An isoleucine stood out on the helical face of this site, with a glutamate as its next-door neighbour. It belonged to the target, an antitoxin VbhA domain-containing protein from Pseudoclavibacter sp. AY1F1, and the binder was a 125-residue nanobody.

Target sequence: MIYDAMREAANRLRGLYVARQNEATTEEERQRWLEKQISVRIEADAVDTFSLEAVQALRASFVARCRAEEQ

Starting nanobody: QVQLVETGGGLVQAGGSLRLSCAASGRTISRLIVAWFRQAPGTEREFVALILLGDFALYADSVKGRFVISRDNDKNMAYLQMNSLKSEDTAIYYCGAGNYRDFNAKRIESSIDYWGQGTQVTVSS

This is the structural model for those sequences.
Amino acid sequence: MIYDAMREAANRLRGLYVARQNEATTEEERQRWLEKQISVRIEADAVDTFSLEAVQALRASFVARCRAEEQ
Amino acid sequence: QVQLVETGGGLVQAGGSLRLSCAASGRTISRLIVAWFRQAPGTEREFVALILLGDFALYADSVKGRFVISRDNDKNMAYLQMNSLKSEDTAIYYCGAGNYRDFNAKRIESSIDYWGQGTQVTVSS
Repeated sequence: MIYDAMREAANRLRGLYVARQNEATTEEERQRWLEKQISVRIEADAVDTFSLEAVQALRASFVARCRAEEQ
Repeated sequence: QVQLVETGGGLVQAGGSLRLSCAASGRTISRLIVAWFRQAPGTEREFVALILLGDFALYADSVKGRFVISRDNDKNMAYLQMNSLKSEDTAIYYCGAGNYRDFNAKRIESSIDYWGQGTQVTVSS
């Protein structure tokens, strides 16, 4: 299901941000990563689950952000 | 502490366009969730749009495809571009801002910590 795939991508991206937060050495840096992680949760919670197009676009966005973080 | 001031409201004909501005002071909006709400007489205040980090935007179904939320972090401004206006868009429009830490997407209004005083938008036939 595309919704499950979107949620899985969101969880992977949040995991990357949490790892970065745990490695942060300043409170400012830690807060930036925390904000990114929370923003992903909000996006995933807010998407219109009845819009296939919206869910697909969001999944693609999460996947792209994951790839950017892994480089 | 953030202070928010809306401008750009006014009278506009149905089918027309209007751009609302929300000027923030005291704190940068780059680290805040920014949202627009509206309230018509005799109704509850309703969600219109919000914008997050990375320019993710969420819209109420009633305004999708017609309204665009944006922000300019350098100017500490947020905007609501309203196109194809209808008489049912007549309301007082409020700019709001909330902290990410306490934000609940299922209760957007209660997640807003700072509110402007509102600007009137009137759409005439």

Numbering runs sequentially along each chain, with no antibody scheme, and every change was made in the binder. All structures and outcomes here were computed from models of the interface, and none was measured.

## Design 1: I33Y

Consider I33Y. Relative to the starting design, predicted affinity was lowered. Ile33 in CDR1 had only grazed the target's Ile42, and the tyrosine version could not be placed reliably, perhaps for lack of room.

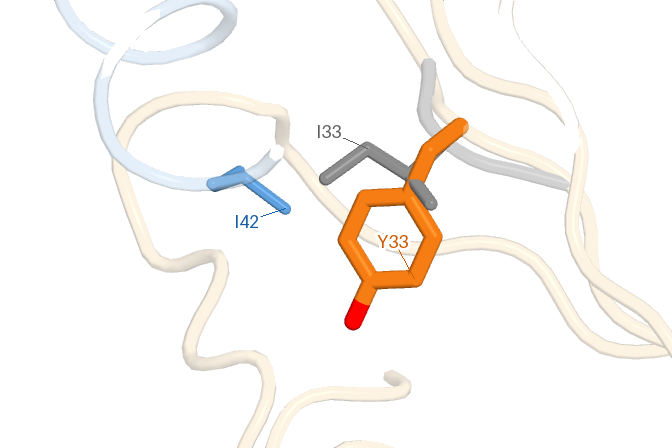
I33Y overlaid on the earlier pose near target Ile42, with the old side chain gray, the new one orange and the target blue. Each close-up shows one of several predicted models, with close polar atoms joined by dashes; a bond that most other predictions lack is treated as absent in the text.

## Design 2: L53Q

The predicted effect of L53Q on affinity was beneficial. Leu53 in CDR2 had rested against the target's Glu35 and Lys36. Glutamine kept the lysine contact and hydrogen-bonded to the Glu35 backbone, so an amide seemed to suit this polar stretch. This became the running best.

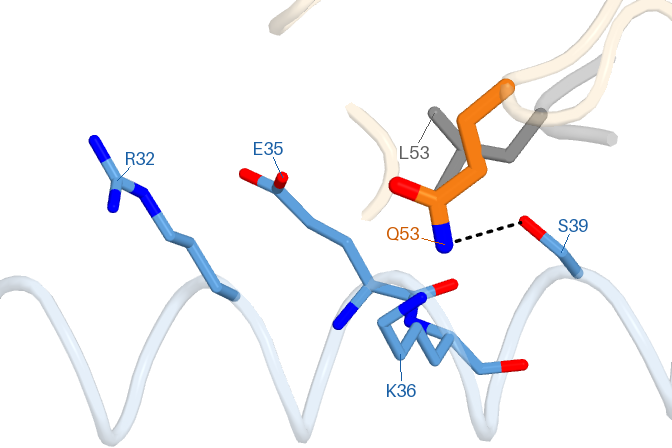
L53Q with target Glu35, Lys36 and Ser39.

## Design 3: L52F

For L52F, predicted binding was much lower. Leu52 in CDR2 had packed against the target's Ser39 and Ile42. With phenylalanine, no dependable pose emerged, suggesting that the ring did not fit these surroundings.

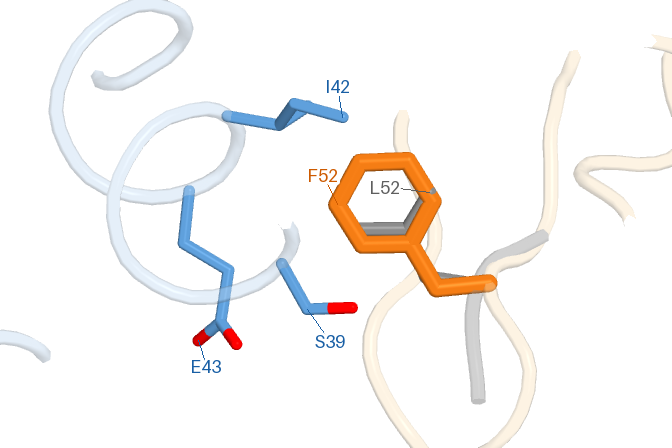
L52F overlaid on the earlier pose, near target Ser39, Ile42 and Glu43.

## Design 4: L58I

Consider L58I, which lowered predicted affinity relative to the running best. Both side chains touched the target's Ala46 from CDR2, so the contacts did not explain the loss.

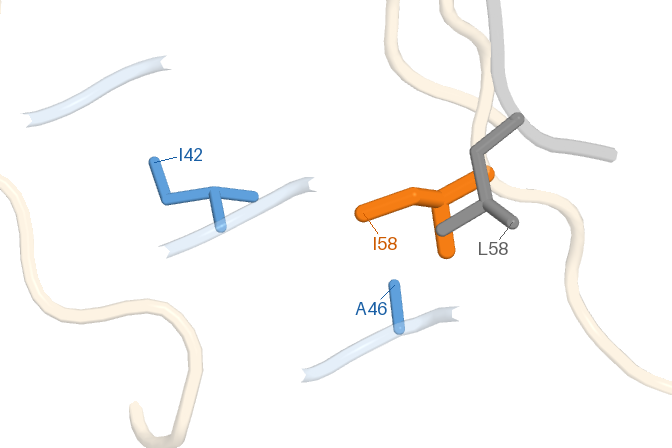
L58I with target Ile42 and Ala46.

## Design 5: L52D+F56L+Y100F

The modelled effect of L52D+F56L+Y100F on affinity was strongly detrimental, and the pose was uncertain. Previously, Leu52 had met the target's Ser39 and Ile42, Phe56 its Glu43, and Tyr100 its Glu35 and Ile38. A carboxylate beside Ile42 was a plausible culprit, but the changes could not be separated.

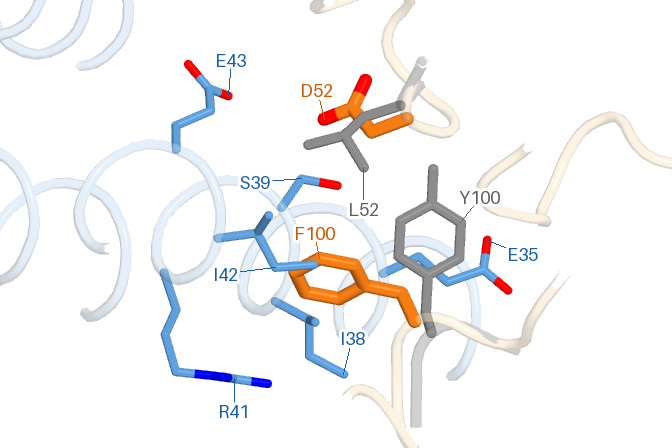
Y100F and L52D overlaid on the earlier pose, near target Glu35, Ile38 and Ile42.

## Design 6: F56D

For F56D, computed binding was far lower, with no convincing pose. Phe56 in CDR2 had lain against the target's Glu43. Aspartate removed the ring and probably brought two negative charges together.

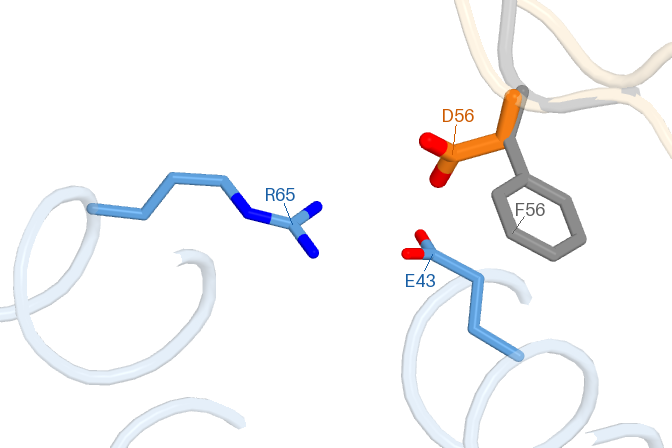
F56D overlaid on the earlier pose, near target Glu43 and Arg65.

## Design 7: G54S

Consider G54S. Against the running best, predicted affinity was raised. Gly54 in CDR2 had made no lasting contact, whereas serine hydrogen-bonded to the target's Glu43, a natural partner for a hydroxyl. The binder's Phe56 also gained Ala46, and its Tyr100 gained Ser39 as Leu52 lost it. The serine was carried forward.

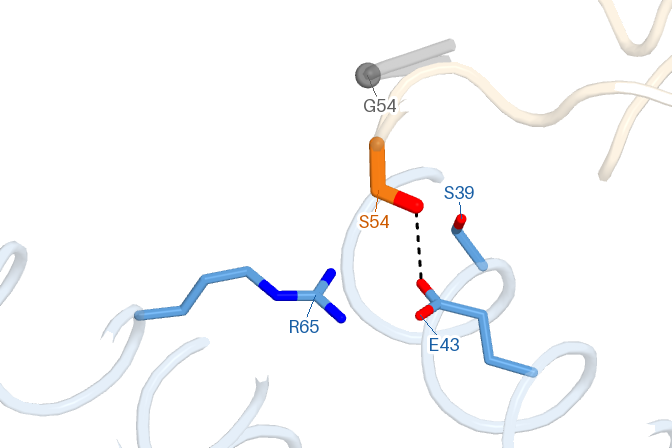
G54S with target Ser39, Glu43 and Arg65.

## Design 8: Q53L+R101K+E109R

The expected effect of Q53L+R101K+E109R on affinity was detrimental. Leu53 packed on the target's Glu35, Lys36 and Ser39, which glutamine had only skimmed in this model. In CDR3, Arg101 had brushed target Gln31 and Ile38, lysine brushed only Ile38, and position 109 stayed out of contact. The loss agreed with design 2, though no single change could be blamed.

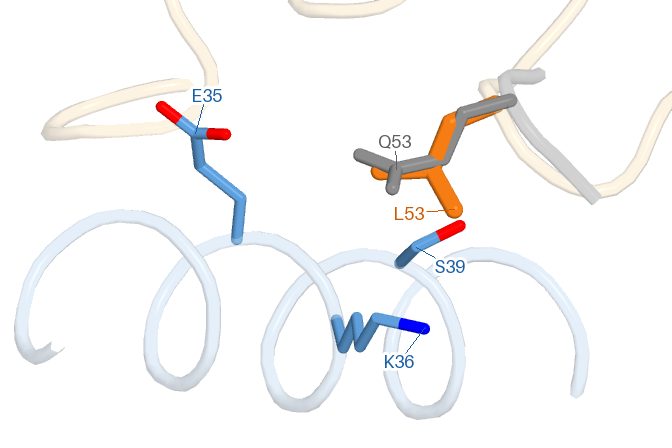
Q53L with target Glu35, Lys36 and Ser39.

## Design 9: L52F

For L52F, now alongside Ser54, predicted binding was much lower. Leucine had contacted the target's Ile42 and Glu43, but the binder shifted and phenylalanine landed on Glu35 and Ile38. The binder's Arg31 lost a salt bridge to Glu28, its Phe56 left Ala46 and its Tyr100 left Ser39. The ring apparently fitted only by displacing the binder.

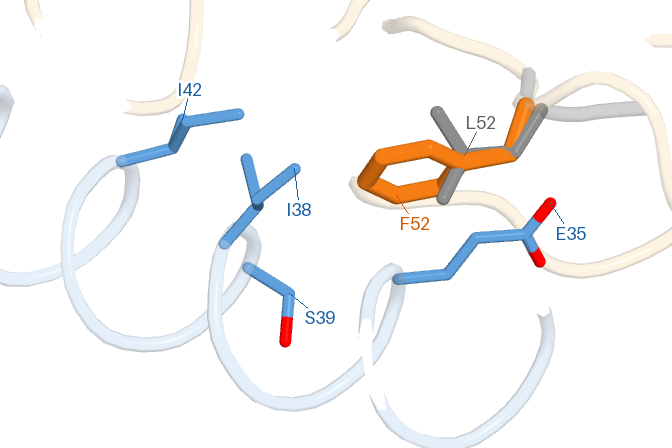
L52F near target Glu35, Ile38 and Ile42, with the old binder overlaid on the new pose.

## Design 10: D102S

Consider D102S, which left predicted affinity about level. Neither residue at this CDR3 position held a contact with the target, although the neighbouring Arg101 picked up target Leu34. The running best stayed as it was.

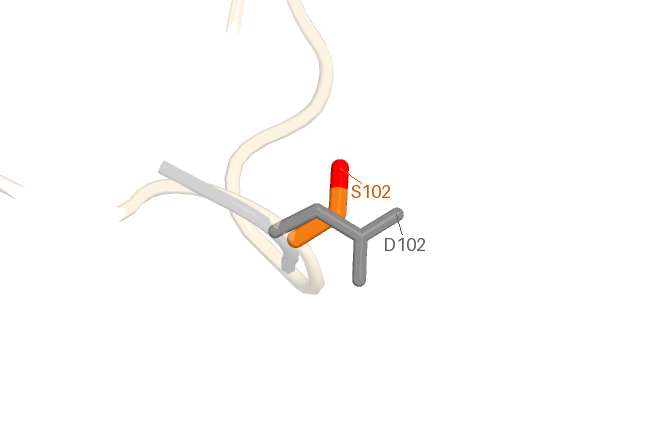
D102S, with no target residue near enough to draw.

## Design 11: F56K

The predicted effect of F56K on affinity was detrimental. Phe56 had packed on the target's Glu43, Ala46 and Leu58. Lysine formed a salt bridge with Glu35 in a different pose, which seemingly did not repay the lost packing.

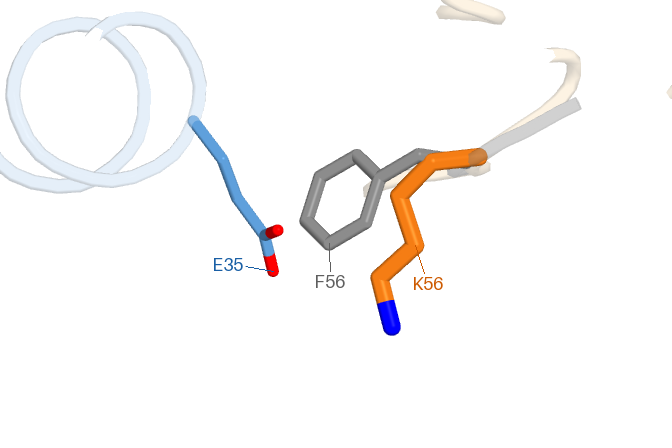
F56K with target Glu35, the old binder overlaid on the new pose.

## Design 12: S54R+F56K+L58F

For S54R+F56K+L58F, modelled binding was far lower, and no trustworthy pose was found. The changes replaced the serine bonded to target Glu43, the ring on target Glu43, Ala46 and Leu58, and the leucine on target Ala46. F56K had already hurt alone, but each change's share was unknown.

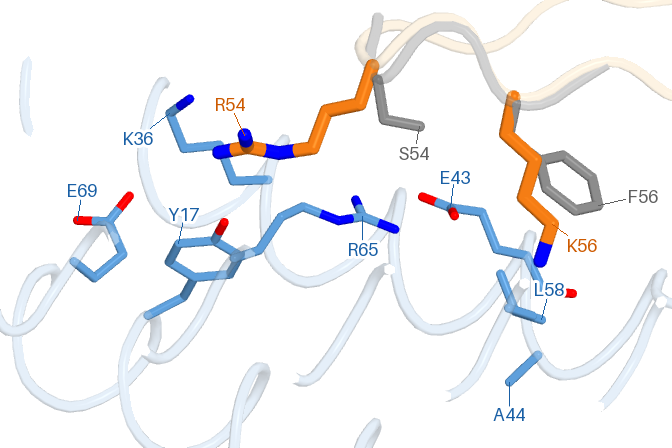
S54R and F56K overlaid on the earlier pose, near target Glu43, Leu58 and Arg65.

## Design 13: I33P+L52F+D102S

Consider I33P+L52F+D102S. Relative to the running best, predicted affinity was raised, and all three changes were kept. Pro33 gave up isoleucine's faint touch on the target's Ile42, and Ser102 made no steady contact. Phe52 retained leucine's partners, Ile42 and Glu43, and added Ala46.

The pose shifted. The binder's framework Phe47 reached the target's Phe50, and Gln53 bonded to the Glu35 backbone and packed on Ser39, while Phe56 left Glu43 and Ala46. Since L52F alone had fared badly twice and D102S alone had been neutral, proline may have made room for the ring. It was never tested alone, so the credit belonged to the combination.

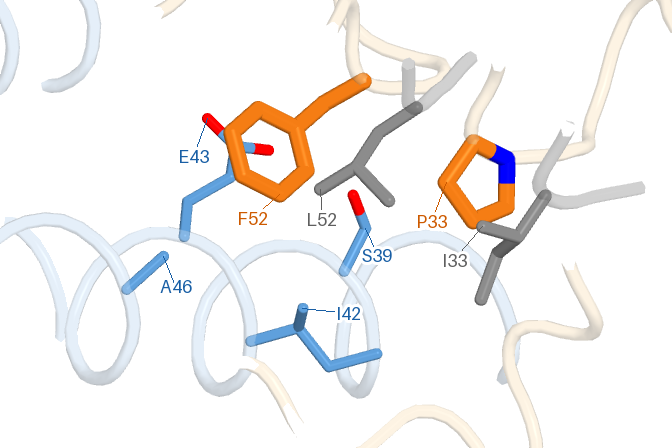
L52F and I33P with target Ile42, Glu43 and Ala46.

## Design 14: T28S+F52L+S54D

The computed effect of T28S+F52L+S54D on affinity was strongly detrimental, leaving the pose unresolved. Thr28 in CDR1 had made no steady contact, but Phe52 had covered the target's Ile42, Glu43 and Ala46, and Ser54 had hydrogen-bonded to Glu43 and Arg65. Lost ring packing or an aspartate facing Glu43 could each have contributed.

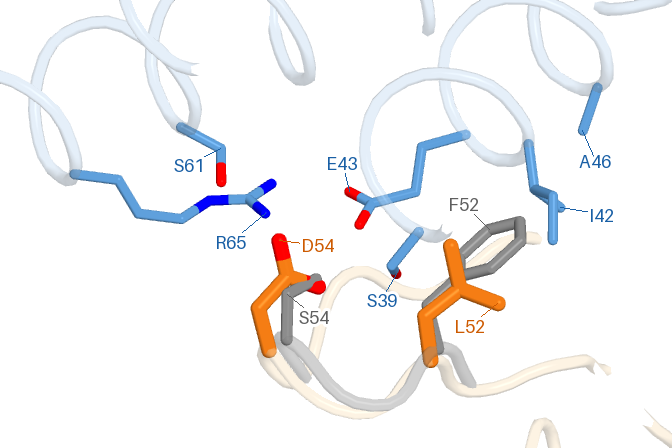
F52L and S54D overlaid on the earlier pose, near target Ile42, Glu43 and Arg65.

## Design 15: R31D

For R31D, predicted binding was much lower. Arg31 in CDR1 had formed a salt bridge with the target's Glu35, despite lying near its Arg32. Aspartate put a like charge beside Glu35, and the binder's Gln53 lost its backbone hydrogen bond. The glutamate appeared to matter more here than the nearby arginine.

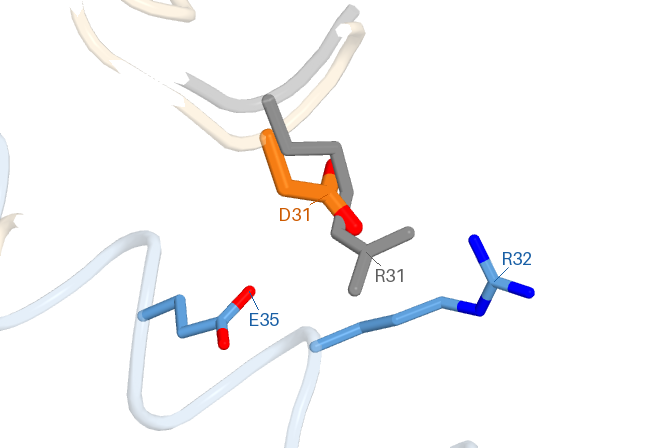
R31D with target Arg32 and Glu35.

## Design 16: Q53F

Consider Q53F, which sharply lowered predicted affinity. Phenylalanine kept glutamine's contact with the target's Ser39 and added Lys36, but could not supply the hydrogen bond to the Glu35 backbone. As with leucine, nonpolar packing seemed a poor substitute for the amide.

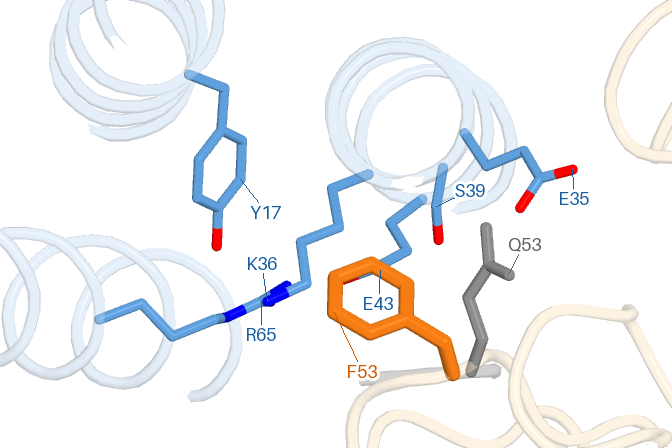
Q53F with target Glu35, Lys36 and Ser39.

## What the target wanted

The best overall was design 13, carrying I33P+L52F+L53Q+G54S+D102S. It was predicted to bind far better than the start, with a confidently modelled interface.

Final sequence: QVQLVETGGGLVQAGGSLRLSCAASGRTISRLPVAWFRQAPGTEREFVALIFQSDFALYADSVKGRFVISRDNDKNMAYLQMNSLKSEDTAIYYCGAGNYRSFNAKRIESSIDYWGQGTQVTVSS

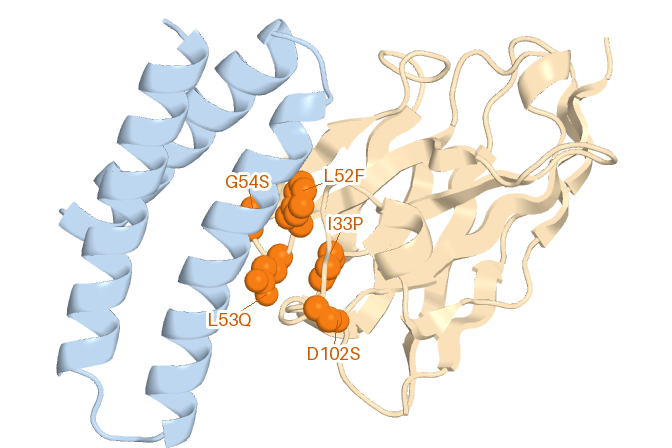
The final complex, with the target pale blue, the binder pale orange and the changed side chains as orange spheres.

The predictions favored a hydrophobic core with polar partners around it. The binder's Phe52, Tyr100 and Phe103 covered target Ile42, its Phe47 and Leu58 met target Phe50, and its Phe56 lay on target Ala57 and Leu58. Around these, they favored a positive charge at binder position 31 for Glu35, an amide at 53 for that glutamate's backbone, and a small hydroxyl at 54 for Glu43 and Arg65. Tyr100 also hydrogen-bonded to target Glu35, and Arg101 to target Gln31.

In the binder, the models argued against acids facing Glu35 or Glu43, either charge at 56, nonpolar residues at 53, tyrosine at 33 and isoleucine at 58. Phenylalanine at 52 was favored only together with Pro33 and Ser102, so those three were best treated as a set.